# Designing a nanobody against ribosomal protein bL9

The target is large ribosomal subunit protein bL9 from Armatimonadota, possibly a single domain of it: MKVIMQQDVVKVGREGDVITVADGFFRNYLFPRSLAVAATASSLRVIERRRAVEEKKADELKAQAEKDAETLNEKTVTIVARVGSSDRLYGSITADDIATAVQSAHGVTVDKRKIQMTDQIKSLGTYTVGLKLHRDITVPITVEVTKGA

The starting nanobody, numbered sequentially along its chain, is: QVQLQESGGGLVQAGGSLRLSCAASGGTFSINAMGWFRQAPGKEREFVAASRWSIELAYYADSVRGRFTISRDNAKNTVYLEMNSLKPEDTAVYYCAALGLEASGLSDLEKYGFWGQGTQVTVSS

Backbone model:
């Protein structure tokens, strides 16, 4: 009988697969454990529609991240900060500050949790940080920290 | 203890402008960020804008970017919110709030330890 997998099951199928299994295997193992449901014409149409929506959303997110990456590639953001002696900041530059500077300078919204900083930025200078825009897309940007004019 | 006093609220026609002020007093040396939140009737309080003393950046919610401008007068411990192109959706009580020296999460309501009493802004169509 045809079934729709509800979860990944090793050596059987992945979530969302439509596969053929023995009737007893479905009835006695897969269905009682909520691992699969019977593949009816109506259930298949629902699953196909849901998959199409999810795939379209995933494609749109990746396409947007690719566009953002092109906008940000090799770009610089400038952060003007107050400093004490020896060019040290009163505090540090945070991921939130960088995300705000990127939005202001280039109009790209970046999740501050996806900003990759190796060290704290506590002084004037030039720094490189990574922006993880998508699972497979990380772009470097330059952060210039100056005291301004 | 830090005290915040808002002023400048009122009634304005859609498309109009208002300027809010928030003055901080008492223990102000510990304040690194001041900002504005707003609460419309029946809605949760939401971030509007913020300014940090140590950084010359303005932080805005997406809904107000390009229309609102935050500025800060550090000598007076005062933050201003210039609200332009006002819409009926901007109608709310606007609260001033302050955050300590190691400011992080400037849009996060729960990080702010000091709050003003609020000032009503009403935008009529």
């Amino acid at each position: 009988m045809k079934v729709i997998m509800q979860q990944d099951v090793v050596k059987v199928g992945r979530e969302g697969d439509v596969i053929t299994v023995a009737d007893g295997f479905f009835r006695n193992y897969l269905f009682p454990r909520s691992l699969a449901v019977a593949a009816t014409a109506s259930s298949l149409r629902v699953i196909e529609r849901r998959r199409a929506v999810e795939e379209k959303k995933a494609d749109e997110l990746k396409a947007q991240a690719e566009k953002d990456a092109e906008t940000l590639n090799e770009k610089t953001v400038t952060i003007v900060a107050r400093v004490g002696s020896s060019d040290r900041l009163y505090g540090s530059i945070t991921a939130d500050d960088i995300a705000t500077a990127v939005q202001s300078a280039h109009g790209v919204t970046v999740d501050k949790r996806k900003i990759q900083m190796t060290d704290q930025i506590k002084s004037l200078g030039t720094y490189t940080v990574g922006l993880k825009l998508h699972r497979d897309i990380t772009v470097p940007i330059t952060v210039e920290v100056t005291k301004g004019a | 203890q830090v005290q915040l006093q808002e002023s400048g609220g009122g009634l304005v026609q859609a498309g109009g402008s208002l300027r809010l002020s928030c003055a901080a007093s008492g223990g102000t040396f510990s304040i690194n960020a001041m900002g504005w939140f707003r609460q419309a009737p029946g809605k949760e309080r939401e971030f509007v804008a913020a300014s940090r003393w140590s950084i010359e950046l303005a932080y805005y919610a997406d809904s107000v970017r390009g229309r609102f401008t935050i500025s800060r007068d550090n000598a007076k411990n005062t933050v201003y919110l210039e609200m332009n192109s006002l819409k009926p959706e901007d109608t709310a009580v606007y609260y001033c709030a302050a955050l300590g020296l190691e400011a992080s999460g400037l849009s996060d309501l729960e990080k702010y330890g000091f709050w003003g009493q609020g000032t009503q802004v009403t935008v009529s169509s």

All structures and effects described here are computed predictions, untested by experiment.

Design 1. On the matter of R52H, W53Q and L57R in CDR2, predicted binding suffers badly. In the starting baseline, R52 forms a salt bridge with target D97 and hydrogen-bonds to the S92 backbone, W53 rests against target R82 and Y90, and L57 against target D97, T100 and A101. The variant has no reliable pose, so the cause is unresolved.

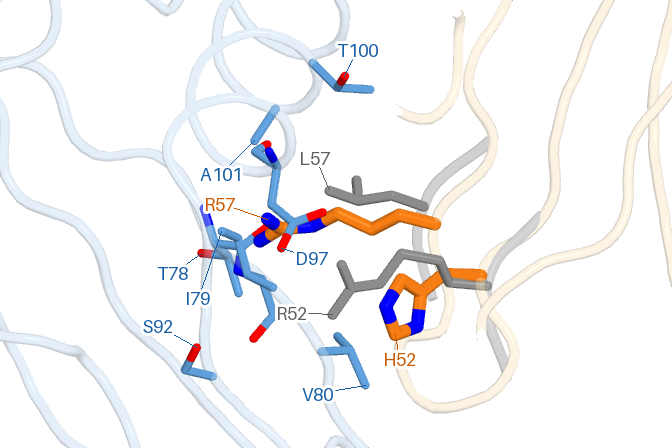
L57R and R52H are overlaid on the baseline pose near target I79, S92, D97 and T100, with old side chains gray, new ones orange and target residues blue. Here and below, any dashes link polar atoms that lie close in one sampled model; the discussion ignores those that don't recur across predictions.

Design 2. Predicted affinity after R52K and L106S stands above the baseline's. Lysine keeps the salt bridge to target D97, though the S92 bond goes. In CDR3, serine hydrogen-bonds to target D96, which leucine only grazed. A polar partner plausibly suits that carboxylate, but neither mutation is tested alone. Both carry forward.

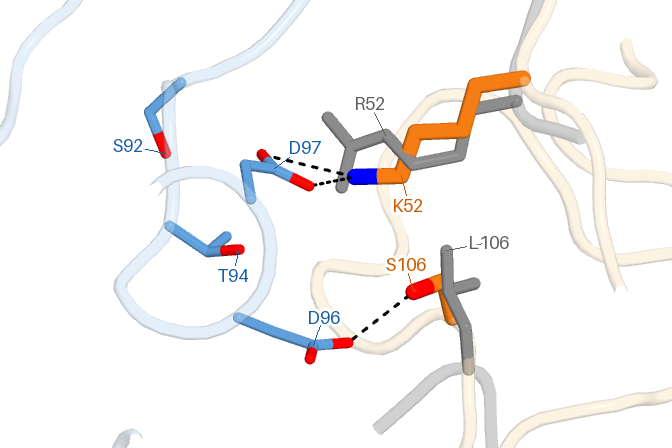
R52K and L106S are shown with target S92, T94, D96 and D97.

Design 3. Once S104L, S106R and D108I are in CDR3, affinity is expected to be much lower. The nanobody docks differently, losing the S106 hydrogen bond to target D96 and the D108 salt bridge to target K112. I108 meets target G107 instead, R106 merely brushes it, and L104 finds no lasting partner. The lost polar pairs may have anchored this loop.

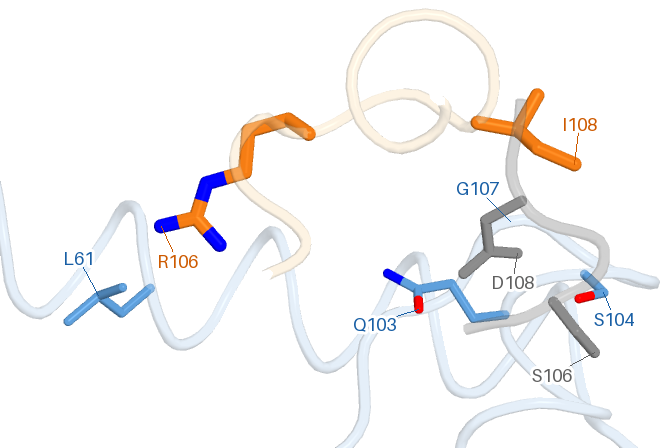
D108I and S106R are shown near target Q103 and G107, with the old binder overlaid on the new pose.

Design 4. With I55L in CDR2, predicted binding improves. Leucine retains isoleucine's contacts with target I79, A81 and D97 and also reaches I93. Branching farther from the backbone probably fits this largely hydrophobic patch better. This becomes the baseline.

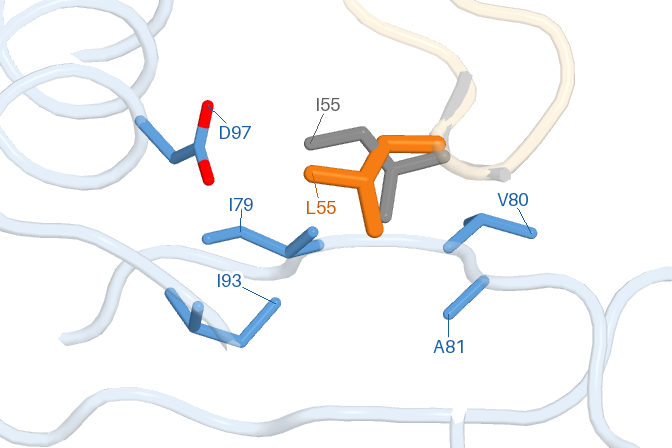
I55L is shown with target I79, A81, I93 and D97.

Design 5. Modelled affinity after S54V and L57I falls far below the baseline's. V54 keeps the backbone bond to target R82 and lies against R82 and Y90, but binder W53 loses its hold on both. I57 trades target A101 for I79. New contacts from binder Y59 and N74 do not appear to compensate for this rearrangement.

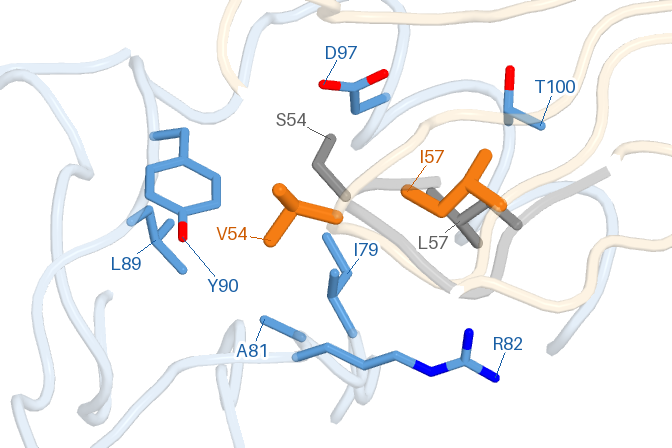
L57I and S54V are shown with target I79, R82, Y90, D97 and T100.

Design 6. Once A58S, L101F and S104V are in place, predicted affinity is higher. In CDR3, F101 settles against target Y90, whereas leucine had no stable partner. Positions 58 and 104 still only skim target T100 and T94, respectively. Aromatic packing is a plausible explanation, though it is not isolated. All three mutations join the baseline.

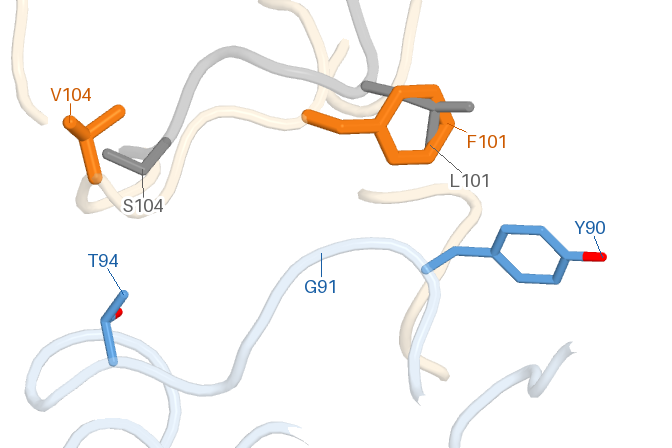
L101F and S104V are shown with target Y90, G91 and T94.

Design 7. On the matter of S54Q and L55N, predicted binding suffers severely, and no dependable pose emerges. Baseline S54 fits beside target R82 and Y90, while L55 covers the patch around target I79 and I93. Glutamine may crowd the first site, and asparagine may be too polar for the second.

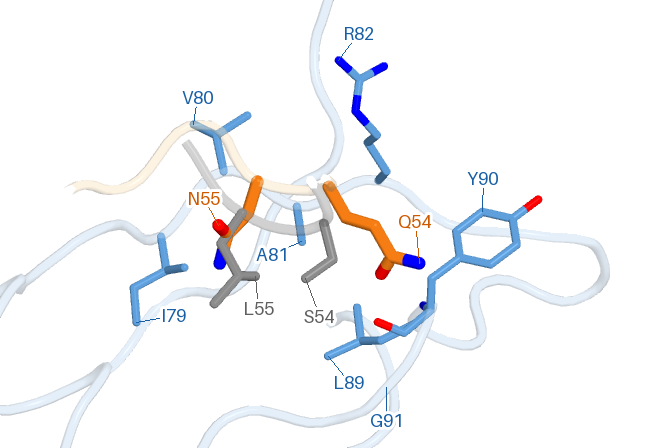
L55N and S54Q are overlaid on the baseline pose near target I79, A81, R82 and Y90.

Design 8. Predicted affinity after F101K stands below the baseline's. Lysine loses phenylalanine's contact with target Y90 and finds no replacement, although binder S106 gains a hydrogen bond to target D96. This single mutation supports a contribution from the phenyl ring.

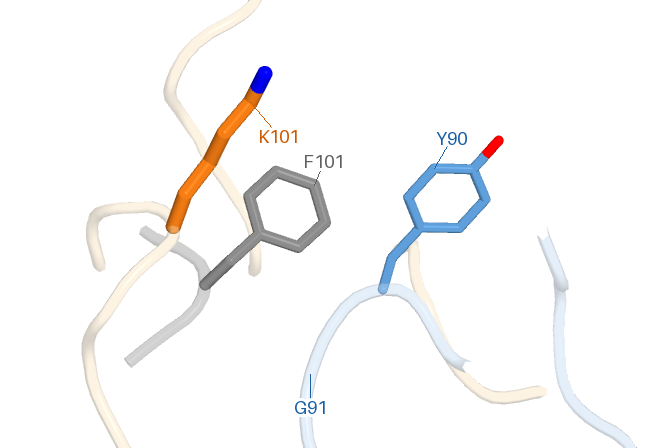
F101K is shown with target Y90 and G91.

Design 9. Once Y59R, F101S and S107H are introduced, affinity is expected to be far lower. In CDR2, Y59 hydrogen-bonds to target D97 and lies against D97 and T100; arginine instead forms a salt bridge with D96 and a hydrogen bond to T100. S101 loses target Y90, and H107 exchanges a hydrogen bond to target K112 for contact with D96. The new pairings apparently cannot offset the losses.

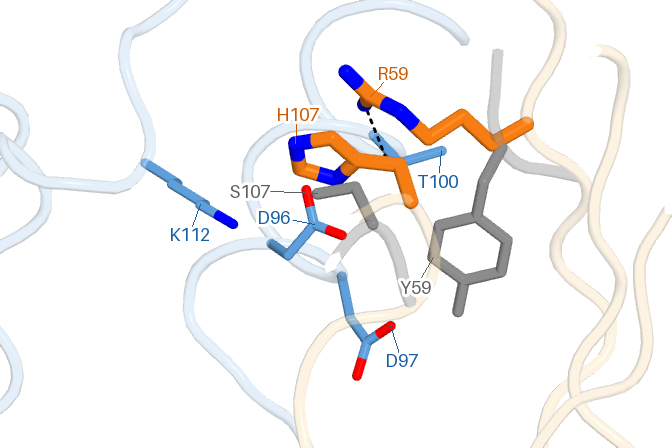
Y59R and S107H are shown with target D96, D97, T100 and K112.

Design 10. With Y59V, predicted binding weakens sharply. Valine cannot hydrogen-bond to target D97 and hardly reaches it or T100. Binder L57 also loses target A101, while binder S107 gains a hydrogen bond to target D96. Tyrosine's long ring and hydroxyl seem well matched to this helix.

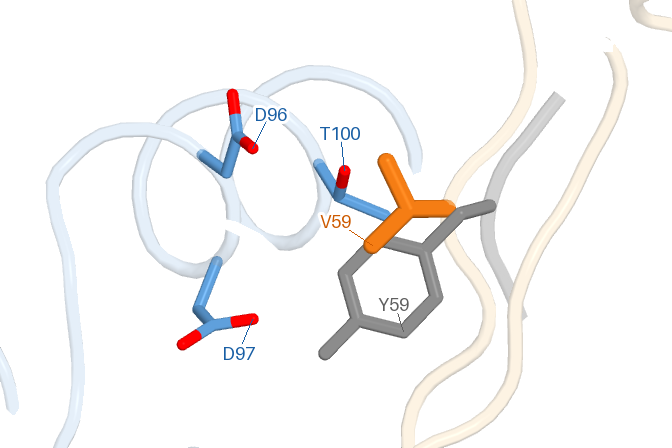
Y59V is shown with target D96, D97 and T100.

Design 11. Modelled affinity after L55D and E56N stands far below the baseline's, with no trustworthy pose. Aspartate would put a negative charge on the hydrophobic patch that L55 fills, beside the target's acidic D97. E56 lies against target V80 and bonds to it backbone to backbone; its replacement may also matter.

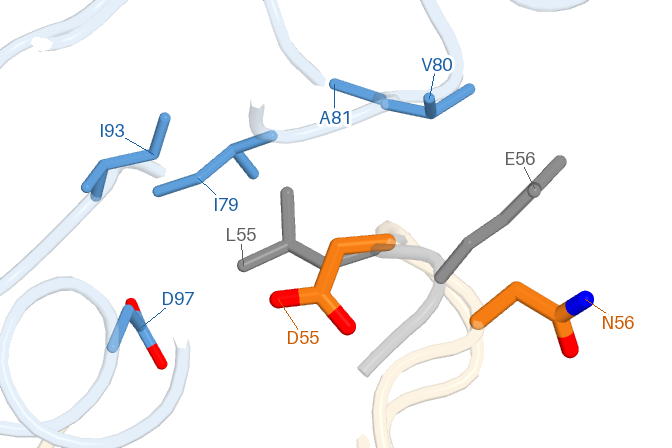
L55D and E56N are overlaid on the baseline pose near target I79, V80, I93 and D97.

Design 12. Once V104T is in the sequence, predicted affinity is essentially unchanged. These similarly shaped side chains both just brush target T94, so the added hydroxyl probably has little to do. The baseline keeps valine.

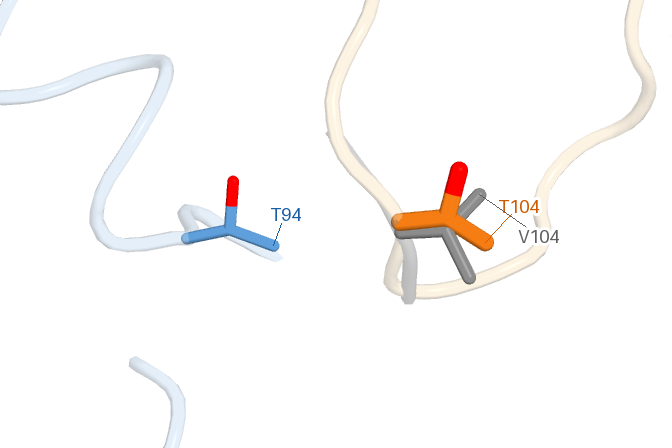
V104T is shown with target T94.

Design 13. On the matter of K52R, S107L and D108N, predicted binding suffers greatly. Arginine preserves the salt bridge to target D97. However, L107 and N108 give up the hydrogen bond and salt bridge to target K112, and binder S106 loses its backbone bond to target D96. These CDR3 losses are the likelier cause.

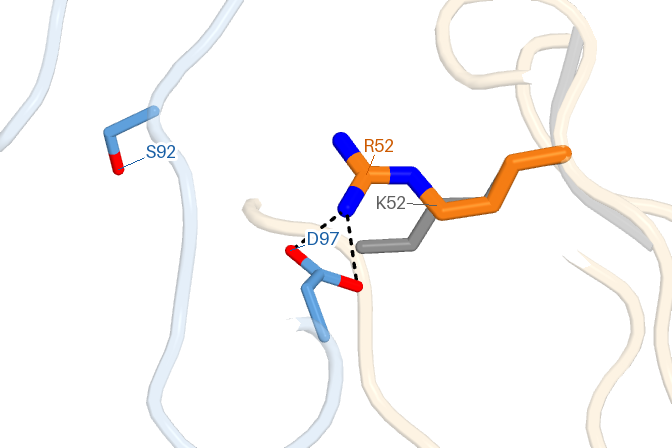
K52R is shown with target S92 and D97.

Design 14. Predicted affinity after S54Y and F101V lies far below the baseline's. Y54 keeps its contacts with target R82 and Y90, adds G91 and hydrogen-bonds to the S92 backbone. Yet V101 loses target Y90, binder L55 loses target I79, and binder L57 shifts from target T100 to I79. The extra bulk may displace neighboring residues, though the two mutations cannot be separated.

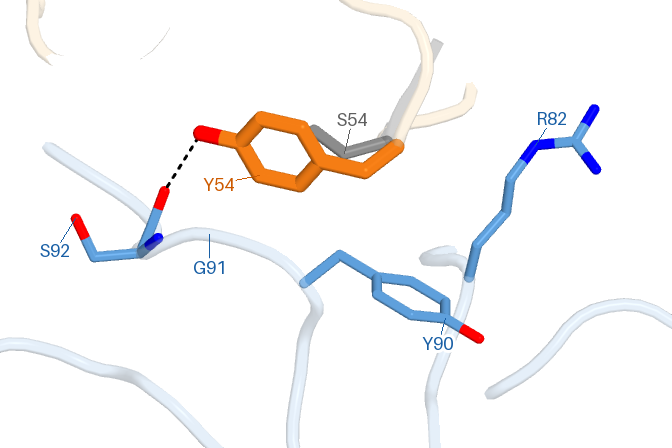
S54Y is shown with target R82, Y90, G91 and S92.

Design 15. Once N32V, L57T and Y59H are present, modelled affinity is much lower and the pose is uncertain. N32, in CDR1, has no lasting target contact in the baseline. The shorter, more polar replacements for L57 and Y59 are likelier culprits, since those residues cover the target helix around D97 and T100.

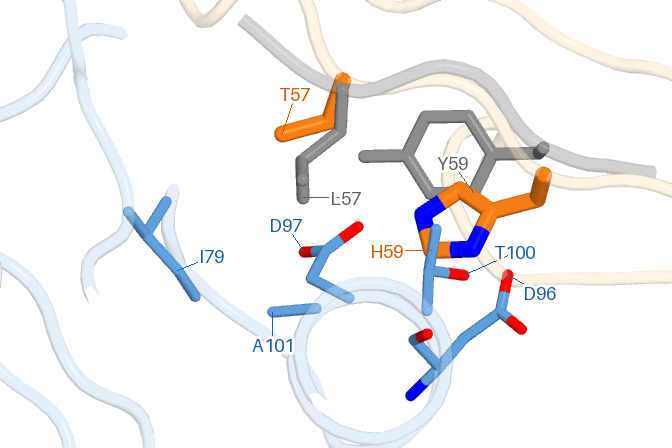
L57T and Y59H are overlaid on the baseline pose near target D96, D97, T100 and A101.

Design 16. With L57I and F101Y, predicted binding deteriorates markedly. Isoleucine again swaps target A101 for I79. Y101 fails to keep the contact with target Y90, suggesting that an aromatic ring alone is not enough. The contacts do not reveal why a hydroxyl would interfere.

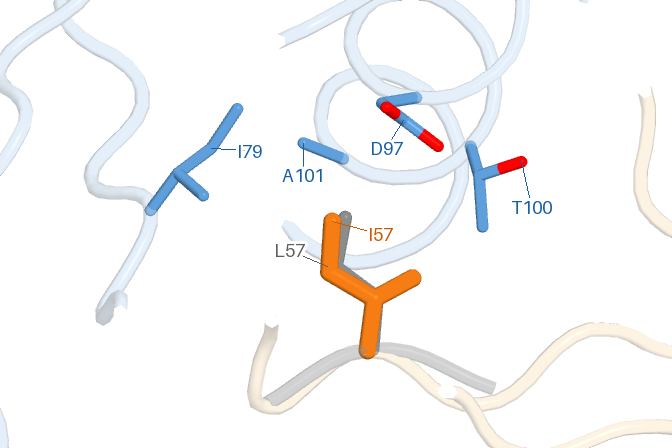
L57I is shown with target I79, D97, T100 and A101.

Design 17. Predicted affinity after L57K, Y59F and G105K stands far below the baseline's, without a credible pose. The mutations put a charge where L57 meets the target helix, remove the hydroxyl that bonds to target D97, and add bulk where G105 skims target T94 and D96. Any of these could contribute.

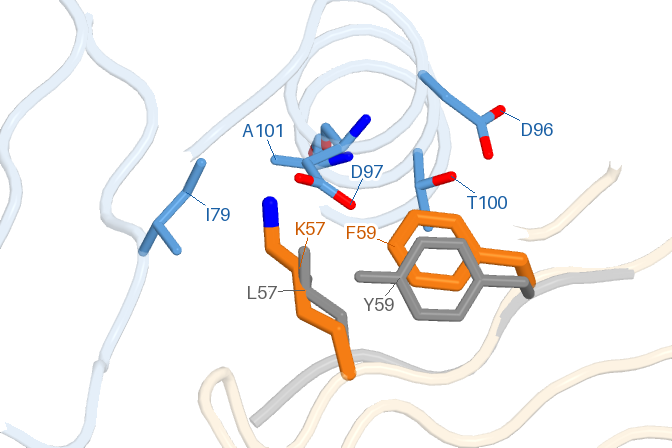
L57K and Y59F are overlaid on the baseline pose near target D96, D97, T100 and A101.

The best overall is design 6, carrying R52K, I55L, A58S, L101F, S104V and L106S. It has a confidently modelled interface and is predicted to bind far better than the start: QVQLQESGGGLVQAGGSLRLSCAASGGTFSINAMGWFRQAPGKEREFVAASKWSLELSYYADSVRGRFTISRDNAKNTVYLEMNSLKPEDTAVYYCAALGFEAVGSSDLEKYGFWGQGTQVTVSS

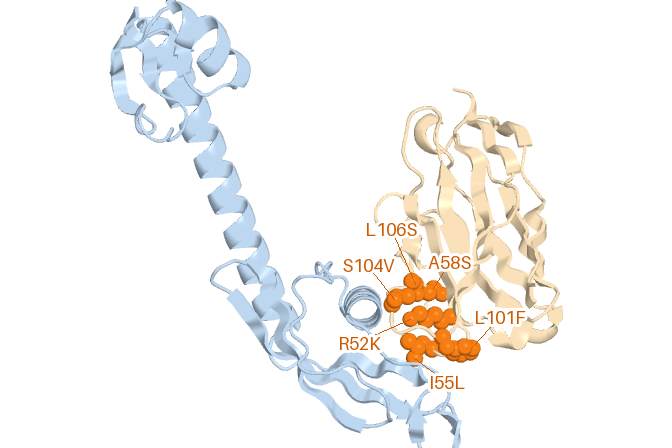
The final complex is shown with the target pale blue, the binder pale orange and side chains that differ from the start as orange spheres.

Against this target, the predictions favor a closely fitted CDR2. Binder S54 and E56 pair through their backbones with target R82 and V80, and W53 covers target R82 and Y90. Leucine is preferred at 55 for the patch formed by target I79, A81 and I93. Along the target helix, the favored set is a positive K52 facing D97, L57 against T100 and A101, and Y59 hydrogen-bonding to D97, with framework R65 resting on Q103. In CDR3, the predictions favor F101 against target Y90, small polar S106 and S107 for target D96 and K112, and acidic D108 opposite K112. Position 104 accepts valine or threonine.

The predictions argue against shortening Y59, replacing F101 or removing the partners of target K112. Enlarging S54, making L55 polar and replacing L57 also look unfavorable, although these changes are tested only alongside others.